# Supplementary Note: Stepwise Mutation of a Minibinder against Bacterial 8-Oxoguanine DNA Glycosylase

Target, 8-oxoguanine DNA glycosylase from Pseudomonadota: MQQTVFIKQQNASYLKLDLPFETQEIIPNVSWGSVLEFPSIAYWVYKVIERRTTKTQINYKLGNSLLEETGACLLGGHGIPAEIGLAAFEHIKANKVFNGQNYDREHLTNLLSRPLQLKNGRSVKYRFAKQKAQYLEDAIRKINSSKAPETSGKELRNWLLDIKGIGPKTASWIARNWLNANDVAILDIHILRAGILAGFFPEDLNVEKNYFELEEIFLNVAKAIKIDASELDAVIWYEMQRSKTALQLLNSRKIRQPKKAKRDIEMSFSFTYQSSADPYKVAII
Starting binder, the first template: KVLEVFKSDRVGPFDGFDYGSTLDYIKEVAEEHGLSFDEEPIEEAMDYLVYNLDDKYAVLVLLDKNEVVILDWEDAKKKLEEYR

Backbone model:
């Protein structure tokens, strides 16, 4: 038994897509779901195939080399608005830092401490110039003095993780894009939400603490439905990051995760104070 | 009192926003203020984490908003009511 959907192509013809029936499992306890129901696994396969017919490409690369891409990522991140991070990257690039010019941290700190010019003519101050200069110097030295592994996306990703300032999502993004890899995935809250709603992610995990556990599940799902992980994560991200329907579904299911720690926020105020209301403290067994 | 508010603007090229580097950011802000930071979160959920900063401030990592807020515990408690 199957479910069928027709996809309109650019030349006005239709592609017939036949999928397993919605109750059929892709992995234990995870079913295809209805292709007509956002955001089932069947729905995502339909969206991947639909995207292939439009030939829409989204290029997320910031630089023209592994070194430039790593530098662009290090100059951005938390605490730094994207426009300012991009301006810093262009400023550093214009000073030939990625082309073998002086990249010692004192010089980089001086470059990043100058006001940056935005496209609109505004002048802005870059935050964390000293920290970012140190991270950037160390990254350039590592990349210039060692050959980045090219054997797999996972090996490159793990190699990049040794660069201070590069975390699991950024390393996975760089490795996926430079090696066209499908053994890593780019995960964030949007992928997590989609997986919870489709039934393949546990509801009590988060991308901050459980990145690699979530990645393993995602890669297994991609393999089971025979869709490249890099194609699947991009399609899910693109739709979920703007989906009001996803927020409505999460709210209606009351998917607010149980706390993993025993303490709530009020107990945090008492870290040096033992609660006298705990009846088991007296009876130590 | 609010020590820090940062909201990511989630532009495409920087959508490589790195949740793993979140701890590095909190450490840097803590260092700017001379505060100690415990990397073990007090509370974890799908869409937020809570950390303790020097027993004076809560660090709220709001994953659904791409926002990090560092504020005293009284104000943090109020903000978290939106999630509970």
């Amino acid at each position: 038994m199957q479910q069928t959907v027709f996809i309109k192509q650019q030349n006005a013809s239709y592609l017939k897509l036949d999928l397993p029936f919605e109750t059929q499992e892709i992995i234990p306890n995870v079913s295809w779901g209805s292709v007509l129901e956002f955001p089932s696994i069947a729905y995502w396969v339909y969206k991947v195939i639909e995207r292939r017919t439009t030939k829409t490409q989204i290029n997320y690369k910031l630089g023209n080399s592994l070194l430039e891409e790593t530098g662009a990522c290090l100059l951005g991140g938390h605490g730094i608005p994207a426009e300012i991070g991009l301006a810093a990257f262009e400023h550093i690039k214009a000073n030939k830092v990625f082309n073998g010019q002086n990249y010692d941290r004192e010089h980089l700190t001086n470059l990043l401490s100058r006001p940056l010019q935005l496209k609109n003519g505004r002048s802005v101050k870059y935050r964390f110039a000293k920290q970012k200069a140190q991270y950037l110097e160390d990254a350039i030295r590592k990349i210039n003095s060692s050959k980045a592994p090219e054997t797999s996306g996972k090996e490159l990703r793990n190699w990049l993780l040794d660069i201070k300032g590069i975390g699991p999502k950024t390393a996975s993004w760089i490795a996926r894009n430079w090696l066209n890899a499908n053994d890593v995935a780019i995960l964030d809250i949007h992928i997590l939400r989609a997986g919870i709603l489709a039934g393949f992610f546990p509801e009590d995990l988060n991308v901050e603490k459980n990145y690699f556990e979530l990645e393993e599940i995602f890669l297994n799902v991609a393999k089971a439905i025979k869709i490249d992980a890099s194609e699947l994560d991009a399609v899910i991200w693109y739709e979920m990051q703007r989906s009001k329907t996803a927020l409505q579904l999460l709210n209606s299911r009351k998917i607010r995760q149980p706390k993993k720690a025993k303490r709530d926020i009020e107990m945090s105020f008492s870290f040096t104070y033992q609660s006298s209301a705990d009846p088991y403290k007296v009876a130590i067994i | 009192k609010v020590l820090e508010v940062f909201k990511s603007d989630r532009v495409g090229p920087f959508d490589g926003f790195d949740y793993g580097s979140t701890l590095d950011y909190i450490k840097e802000v803590a260092e700017e203020h001379g505060l100690s930071f415990d990397e073990e979160p007090i509370e974890e959920a799908m869409d937020y984490l809570v950390y303790n900063l020097d027993d004076k401030y809560a660090v709220l990592v709001l994953l659904d908003k791409n926002e990090v807020v560092i504020l005293d515990w009284e104000d943090a408690k109020k903000k978290l009511e939106e999630y509970r």

All structures and outcomes described here are computational predictions; no binding has been measured.

## 1. Trial 1: D15H

The mutation D15H leaves predicted binding greatly reduced, and the template is unchanged. D15 sits in a binder loop, where it hydrogen-bonds to target W237 but also lies near target D188, a like charge. With H15 the model finds no placement it trusts. Losing the W237 hydrogen bond may outweigh any relief from the repulsion.

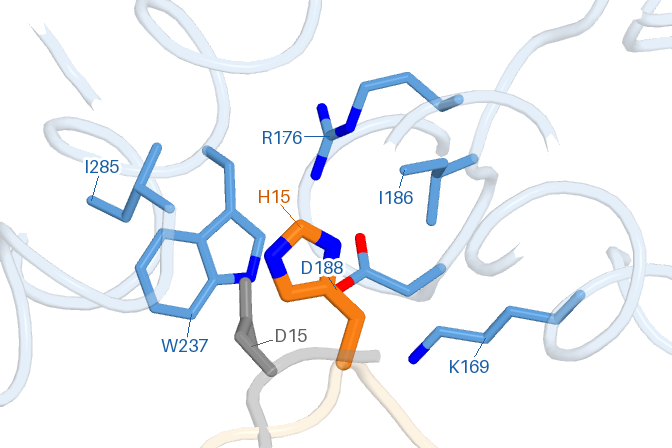
Close-up of D15H, with the old side chain gray, the new one orange and target residues including D188 and W237 blue. Only one of the repeated predictions is pictured each time, with dashes for its possible hydrogen bonds; some don't hold up in repeat predictions, and the text doesn't count them.

## 2. Trial 2: E43N

E43N, on binder strand 2, underperforms the template in silico by a wide margin and is not carried forward. E43 only grazes target K259 and I265, yet the variant has no reliable modelled pose. Asparagine is neutral, so a favorable charge near K259 may be lost, though such light contact hardly accounts for so large a drop.

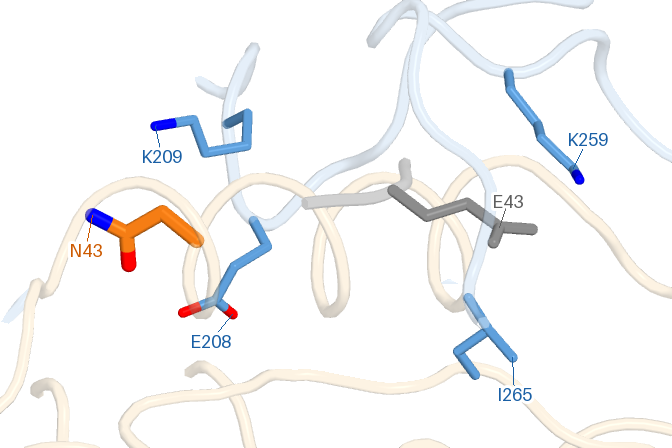
Close-up of E43N, the variant laid onto the earlier design's pose, with target E208, K209, K259 and I265.

## 3. Trial 3: Y83R

Replacing the tyrosine near the end of binder helix 2, Y83R is predicted to bind far more weakly, so the template stays. Y83 makes only slight contact with target R256, and the arginine variant cannot be placed with confidence. One plausible reason is repulsion, since the mutation brings a second positive charge towards R256.

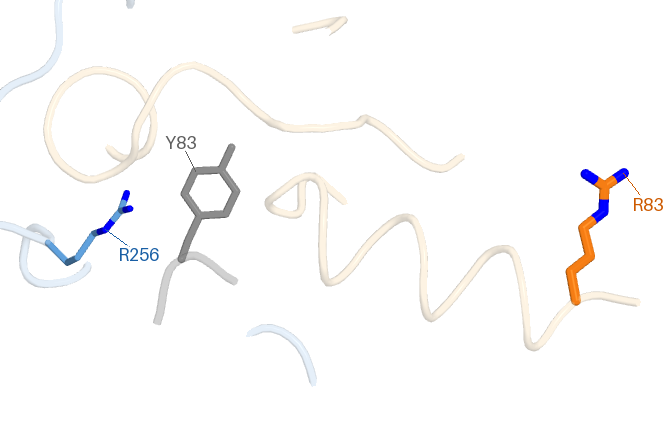
Close-up of Y83R, the variant laid onto the earlier design's pose, with target R256.

## 4. Trial 4: F14W, D24S, E28R

With F14W, D24S and E28R made together, the modelled interaction gets much weaker, and all three are dropped. F14, in a loop, has no lasting target contact. On helix 1, D24 lightly meets target Q131, Y135 and G165, while E28 rests against F128 and Q131. No dependable pose remains. E28R may be unfavorable because it reverses a charge near target R127 and K132, but the trial cannot separate the three.

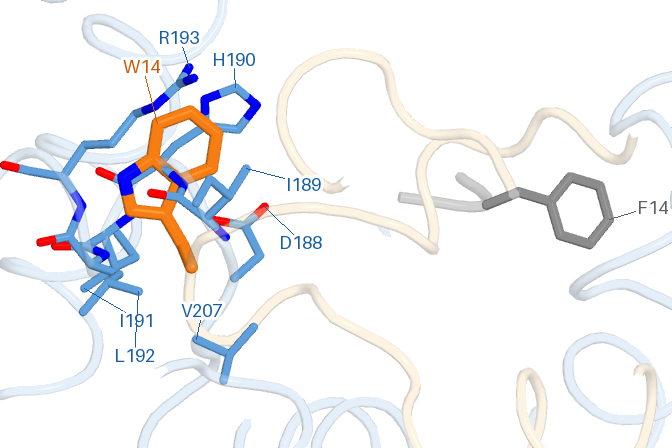
Close-up of F14W, the variant laid onto the earlier design's pose, with target residues including D188, H190, L192 and V207.

## 5. Trial 5: F6L, F17Y, Y25V

The set F6L, F17Y and Y25V gives reduced predicted binding, and the template is retained. F6 (strand 1) and Y25 (helix 1) both contact target H78, with F6 also meeting G79 and Y25 meeting F128; their replacements hold neither. Y17, in a loop, keeps H78 and adds G77 and K169. The pose shifts: binder E28 gains a salt bridge with target K164, while E4 loses one with R127. Valine is smaller than tyrosine and not aromatic, which may cost contact at H78 and F128, though the effects remain entangled.

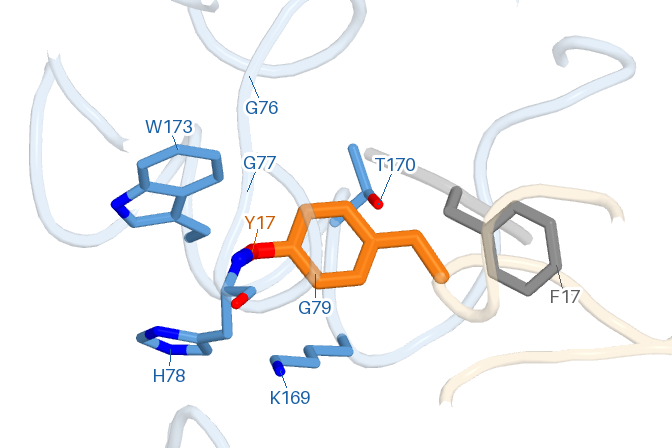
Close-up of F17Y, the old binder laid onto the new pose, with target residues including G77, H78 and K169.

## 6. Trial 6: A45K

A45K, a single loop mutation, is predicted to bind more weakly than the template, which therefore stands. The backbone of A45 hydrogen-bonds to target N206; K45 makes no lasting contact, and the binder adopts a different pose. The added positive charge may be unwelcome close to target lysines such as K209 and K260, which neighboring binder residues touch.

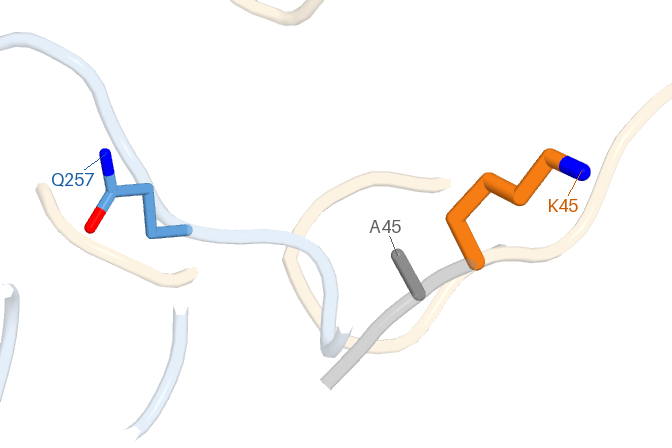
Close-up of A45K, with target Q257.

## 7. Trial 7: E43R

At strand 2, E43R sharply reduces predicted binding, and the template does not change. The starting glutamate makes only marginal contact with target K259 and I265, but the arginine variant yields no credible pose. Reversing the charge beside K259 probably introduces repulsion.

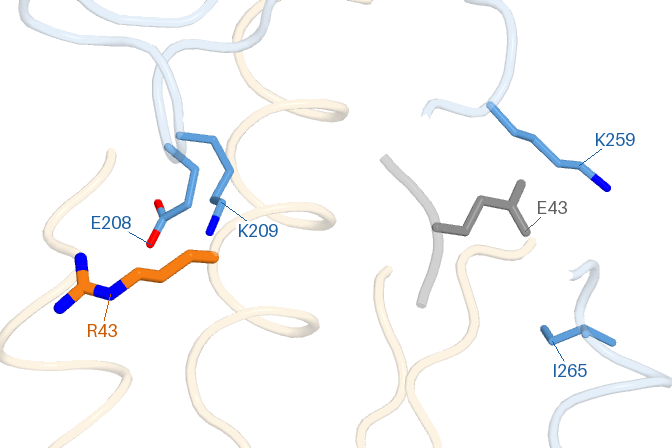
Close-up of E43R, the variant laid onto the earlier design's pose, with target E208, K209, K259 and I265.

## 8. Trial 8: F6L, F17L, A45S

The combination F6L, F17L and A45S underperforms the template in silico and is set aside. L6 loses the contacts of F6 with target H78 and G79. L17 leaves H78 and only skims K169 and T170, while S45 trades the backbone hydrogen bond to N206 for contact with P258. New salt bridges from binder E28 to K164 and E40 to K209 do not compensate. Leucine lacks the aromatic ring that phenylalanine offers H78, a possible reason for the loss, but no single mutation can be blamed.

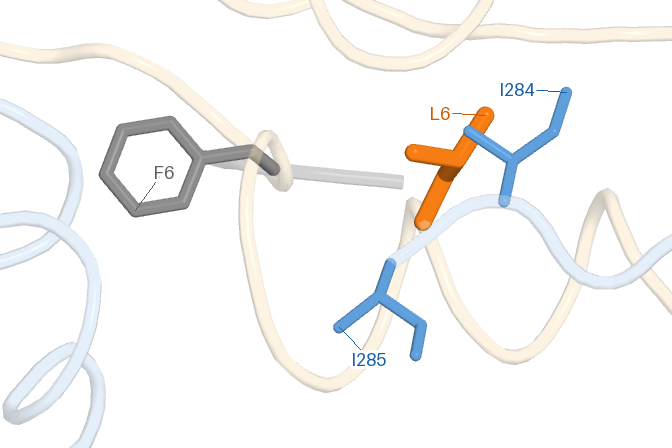
Close-up of F6L, the old binder laid onto the new pose, with target I284 and I285.

## 9. Trial 9: F6S

F6S, on strand 1, improves predicted binding and becomes the new template. F6 rests against target H78 and G79; the side chain of S6 instead hydrogen-bonds to the backbone of G79. As the pose shifts, binder P13 reaches target I186 and W237, and F14 reaches Y60, while F17 leaves H78. A small polar side chain may suit this glycine-rich stretch better than a bulky greasy one.

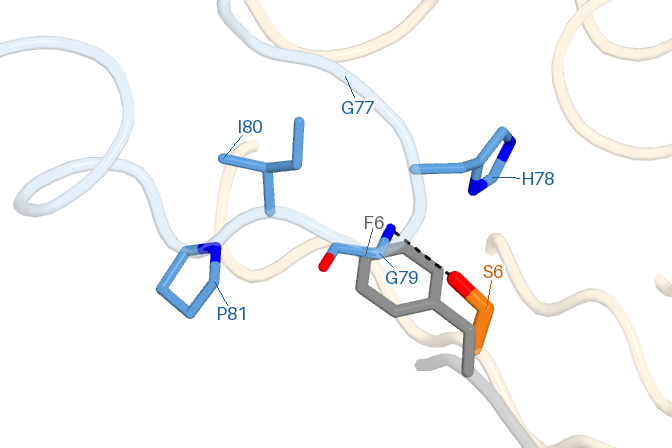
Close-up of F6S, with target G77, H78, G79, I80 and P81.

## 10. Trial 10: D9V, Y19L, D55M

Together, the loop mutations D9V, Y19L and D55M make predicted binding far weaker, leaving the F6S template in place. The D9 side chain hydrogen-bonds to the backbone of target A82 and lies against P81. Y19 covers K169, and its backbone hydrogen-bonds to T170. D55 has no steady contact. The model cannot settle the triple variant on the target. Valine cannot replace the side-chain hydrogen bond of D9, which may contribute, but the shares are unknown.

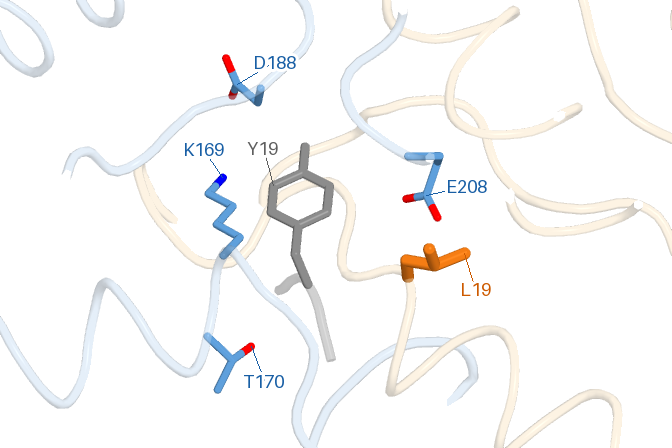
Close-up of Y19L, the variant laid onto the earlier design's pose, with target K169, T170, D188 and E208.

## 11. Trial 11: P13F, I42E, L63R

P13F, I42E and L63R, tried as a set, are predicted to bind much more weakly, and the template holds. E42 (strand 2) forms a salt bridge with target K262, and R63 (loop) forms one with E208. F13, however, merely brushes Y60, whereas P13 contacts I186 and W237 and hydrogen-bonds to W173 through its backbone. Binder F14 also loses Y60 and A234. The larger phenylalanine may not fit where proline sits, and the new charge pairs do not rescue the set.

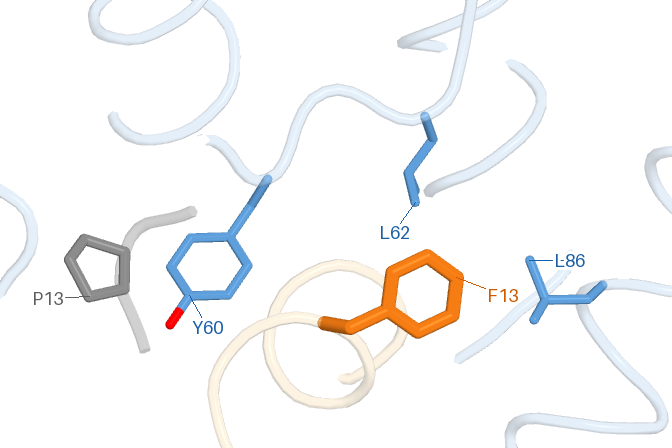
Close-up of P13F, the old binder laid onto the new pose, with target Y60, L62 and L86.

## 12. Trial 12: D15H, G20M, E28L

The trio D15H, G20M and E28L outperforms the template in silico and replaces it. In the loop, D15 and G20 make only faint contacts; H15 now meets target I186 and D233, and M20 covers K132 and Y135. On helix 1, L28 gives up E28's salt bridge with K132 and its hydrogen bonds to Q131 and Y135, but stays against F128, Q131 and Y135. Added greasy surface from M20 and L28 may suit Y135 and its surroundings. The gain belongs to the set, so D15H is not shown to help by itself.

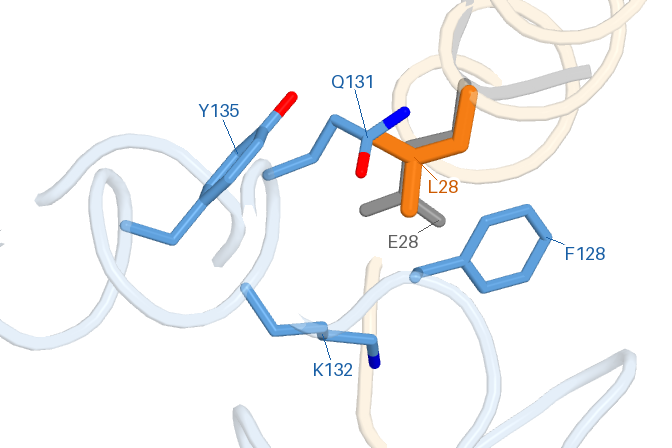
Close-up of E28L, with target F128, Q131, K132 and Y135.

## 13. Trial 13: I42Q, A45I, D55A

Under I42Q, A45I and D55A, predicted binding falls steeply, and the template is kept. I42, on strand 2, lightly touches target K260 and A261. In the loops, A45 sits against P258 with a backbone hydrogen bond to N206, and D55 contacts nothing steadily. No trustworthy pose emerges. Isoleucine's extra bulk may crowd the site around A45, but the trial does not isolate it.

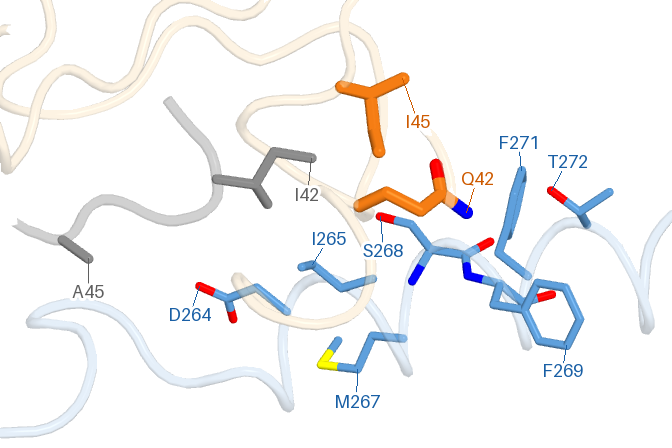
Close-up of A45I and I42Q, the variant laid onto the earlier design's pose, with target residues including D264, I265 and F269.

## 14. Trial 14: Y25W

Y25W, on helix 1, causes a large predicted loss of binding, so the tyrosine stays. W25 keeps Y25's contacts with target H78 and F128 and even adds G79. Elsewhere, binder S8 loses H78 and H15 loses I186. The larger tryptophan may push neighboring parts of the binder out of place; its own contacts do not explain the decline.

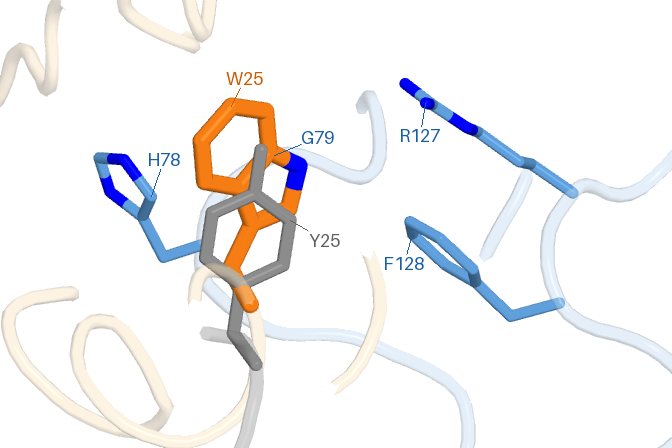
Close-up of Y25W, with target H78, G79, R127 and F128.

## 15. Trial 15: V50N

V50N, on strand 3, is predicted to bind far more weakly and is not adopted. V50 has no lasting target contact, so the interface offers no direct explanation, yet the variant loses any convincing pose. Exchanging a greasy side chain for a polar one may disturb the binder's own fold.

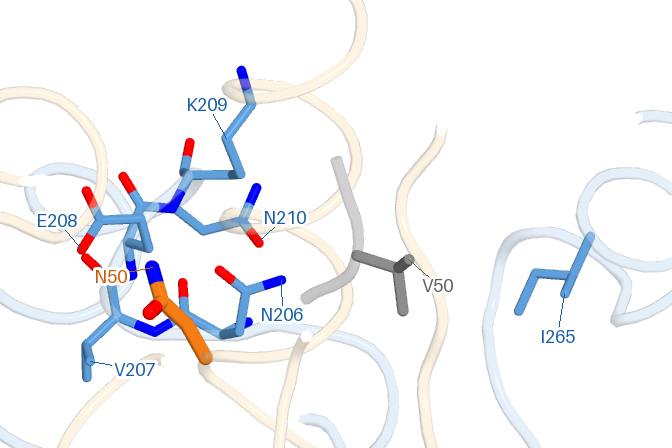
Close-up of V50N, the variant laid onto the earlier design's pose, with target residues including N206, E208, K209 and I265.

## 16. Trial 16: D24Y, I42H, A45H

Combining D24Y with I42H and A45H greatly weakens the modelled interaction, and the template remains. On helix 1, the D24 side chain hydrogen-bonds to target Y135 and to the backbone of G165. I42 makes slight contact with K260 and A261, while A45 meets N206 and P258. The variant has no secure placement. Tyrosine is bulkier than aspartate and lacks its charge, so D24Y may upset a snug polar contact, though the other two could matter as much.

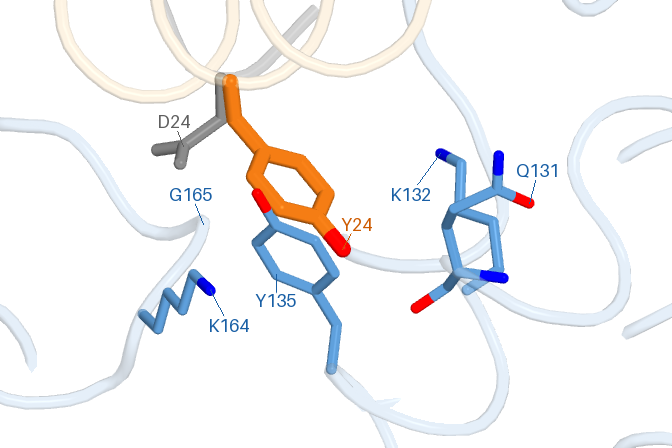
Close-up of D24Y, the variant laid onto the earlier design's pose, with target Q131, K132, Y135, K164 and G165.

## 17. Trial 17: H15L

H15L leaves predicted binding essentially unchanged, and the template is not replaced. H15 contacts target I186 and D233; L15 keeps I186 and exchanges D233 for W173. Binder F14 gains Y60, while E43 loses P258. Leucine's greasy surface probably serves I186 and W173 about as well as histidine serves its own partners.

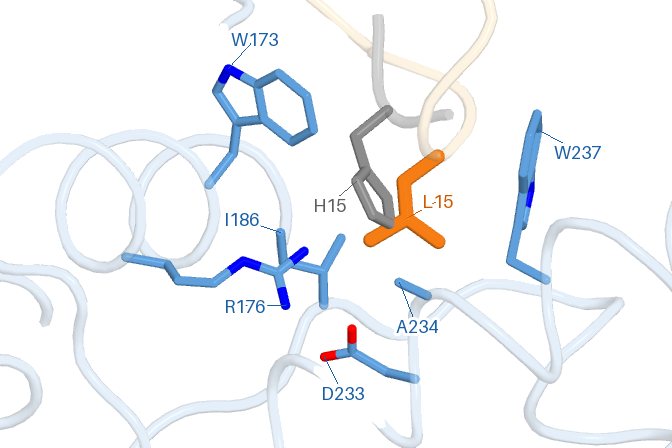
Close-up of H15L, with target residues including W173, I186, D233 and W237.

## Final design and lessons

The best design is the template from trial 12, carrying F6S, D15H, G20M and E28L; its predicted binding is far better than the starting binder's.

Final binder: KVLEVSKSDRVGPFHGFDYMSTLDYIKLVAEEHGLSFDEEPIEEAMDYLVYNLDDKYAVLVLLDKNEVVILDWEDAKKKLEEYR

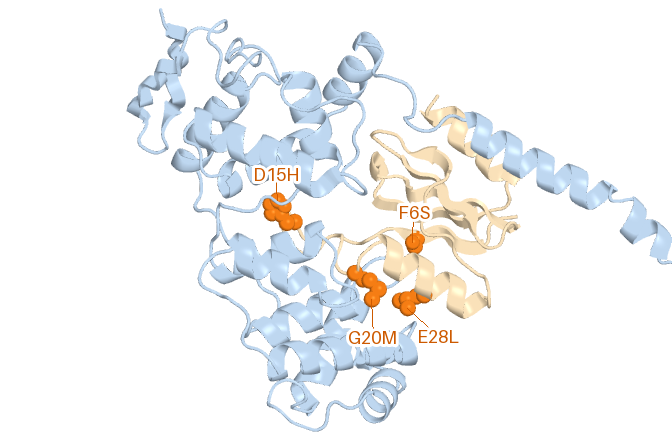
The whole final complex, with the target pale blue, the binder pale orange and the side chains that differ from the start shown as orange spheres.

The predictions favor a small polar residue at position 6, where serine reaches the backbone of target G79; leucine appears only in weaker sets. Position 25 favors tyrosine against H78 and F128: tryptophan alone fares much worse, and valine appears in a weaker set. Greasy side chains at 20 and 28 seem to suit the surface around F128 and Y135, although they were tested only together with D15H. Position 15 depends on context: histidine fares badly in the starting design, but in the final one histidine and leucine are nearly equivalent.

Aspartate at 24 pairs well with Y135 and G165, and both replacements fall in weaker sets. Near the target's lysine-rich stretch, 258 to 262, the predictions favor keeping glutamate at 43 and avoiding lysine at 45, where alanine remains the best choice tried. Arginine at 83, close to target R256, is also best avoided. Finally, V50 deserves protection despite touching nothing on the target: a residue can matter without being part of the interface.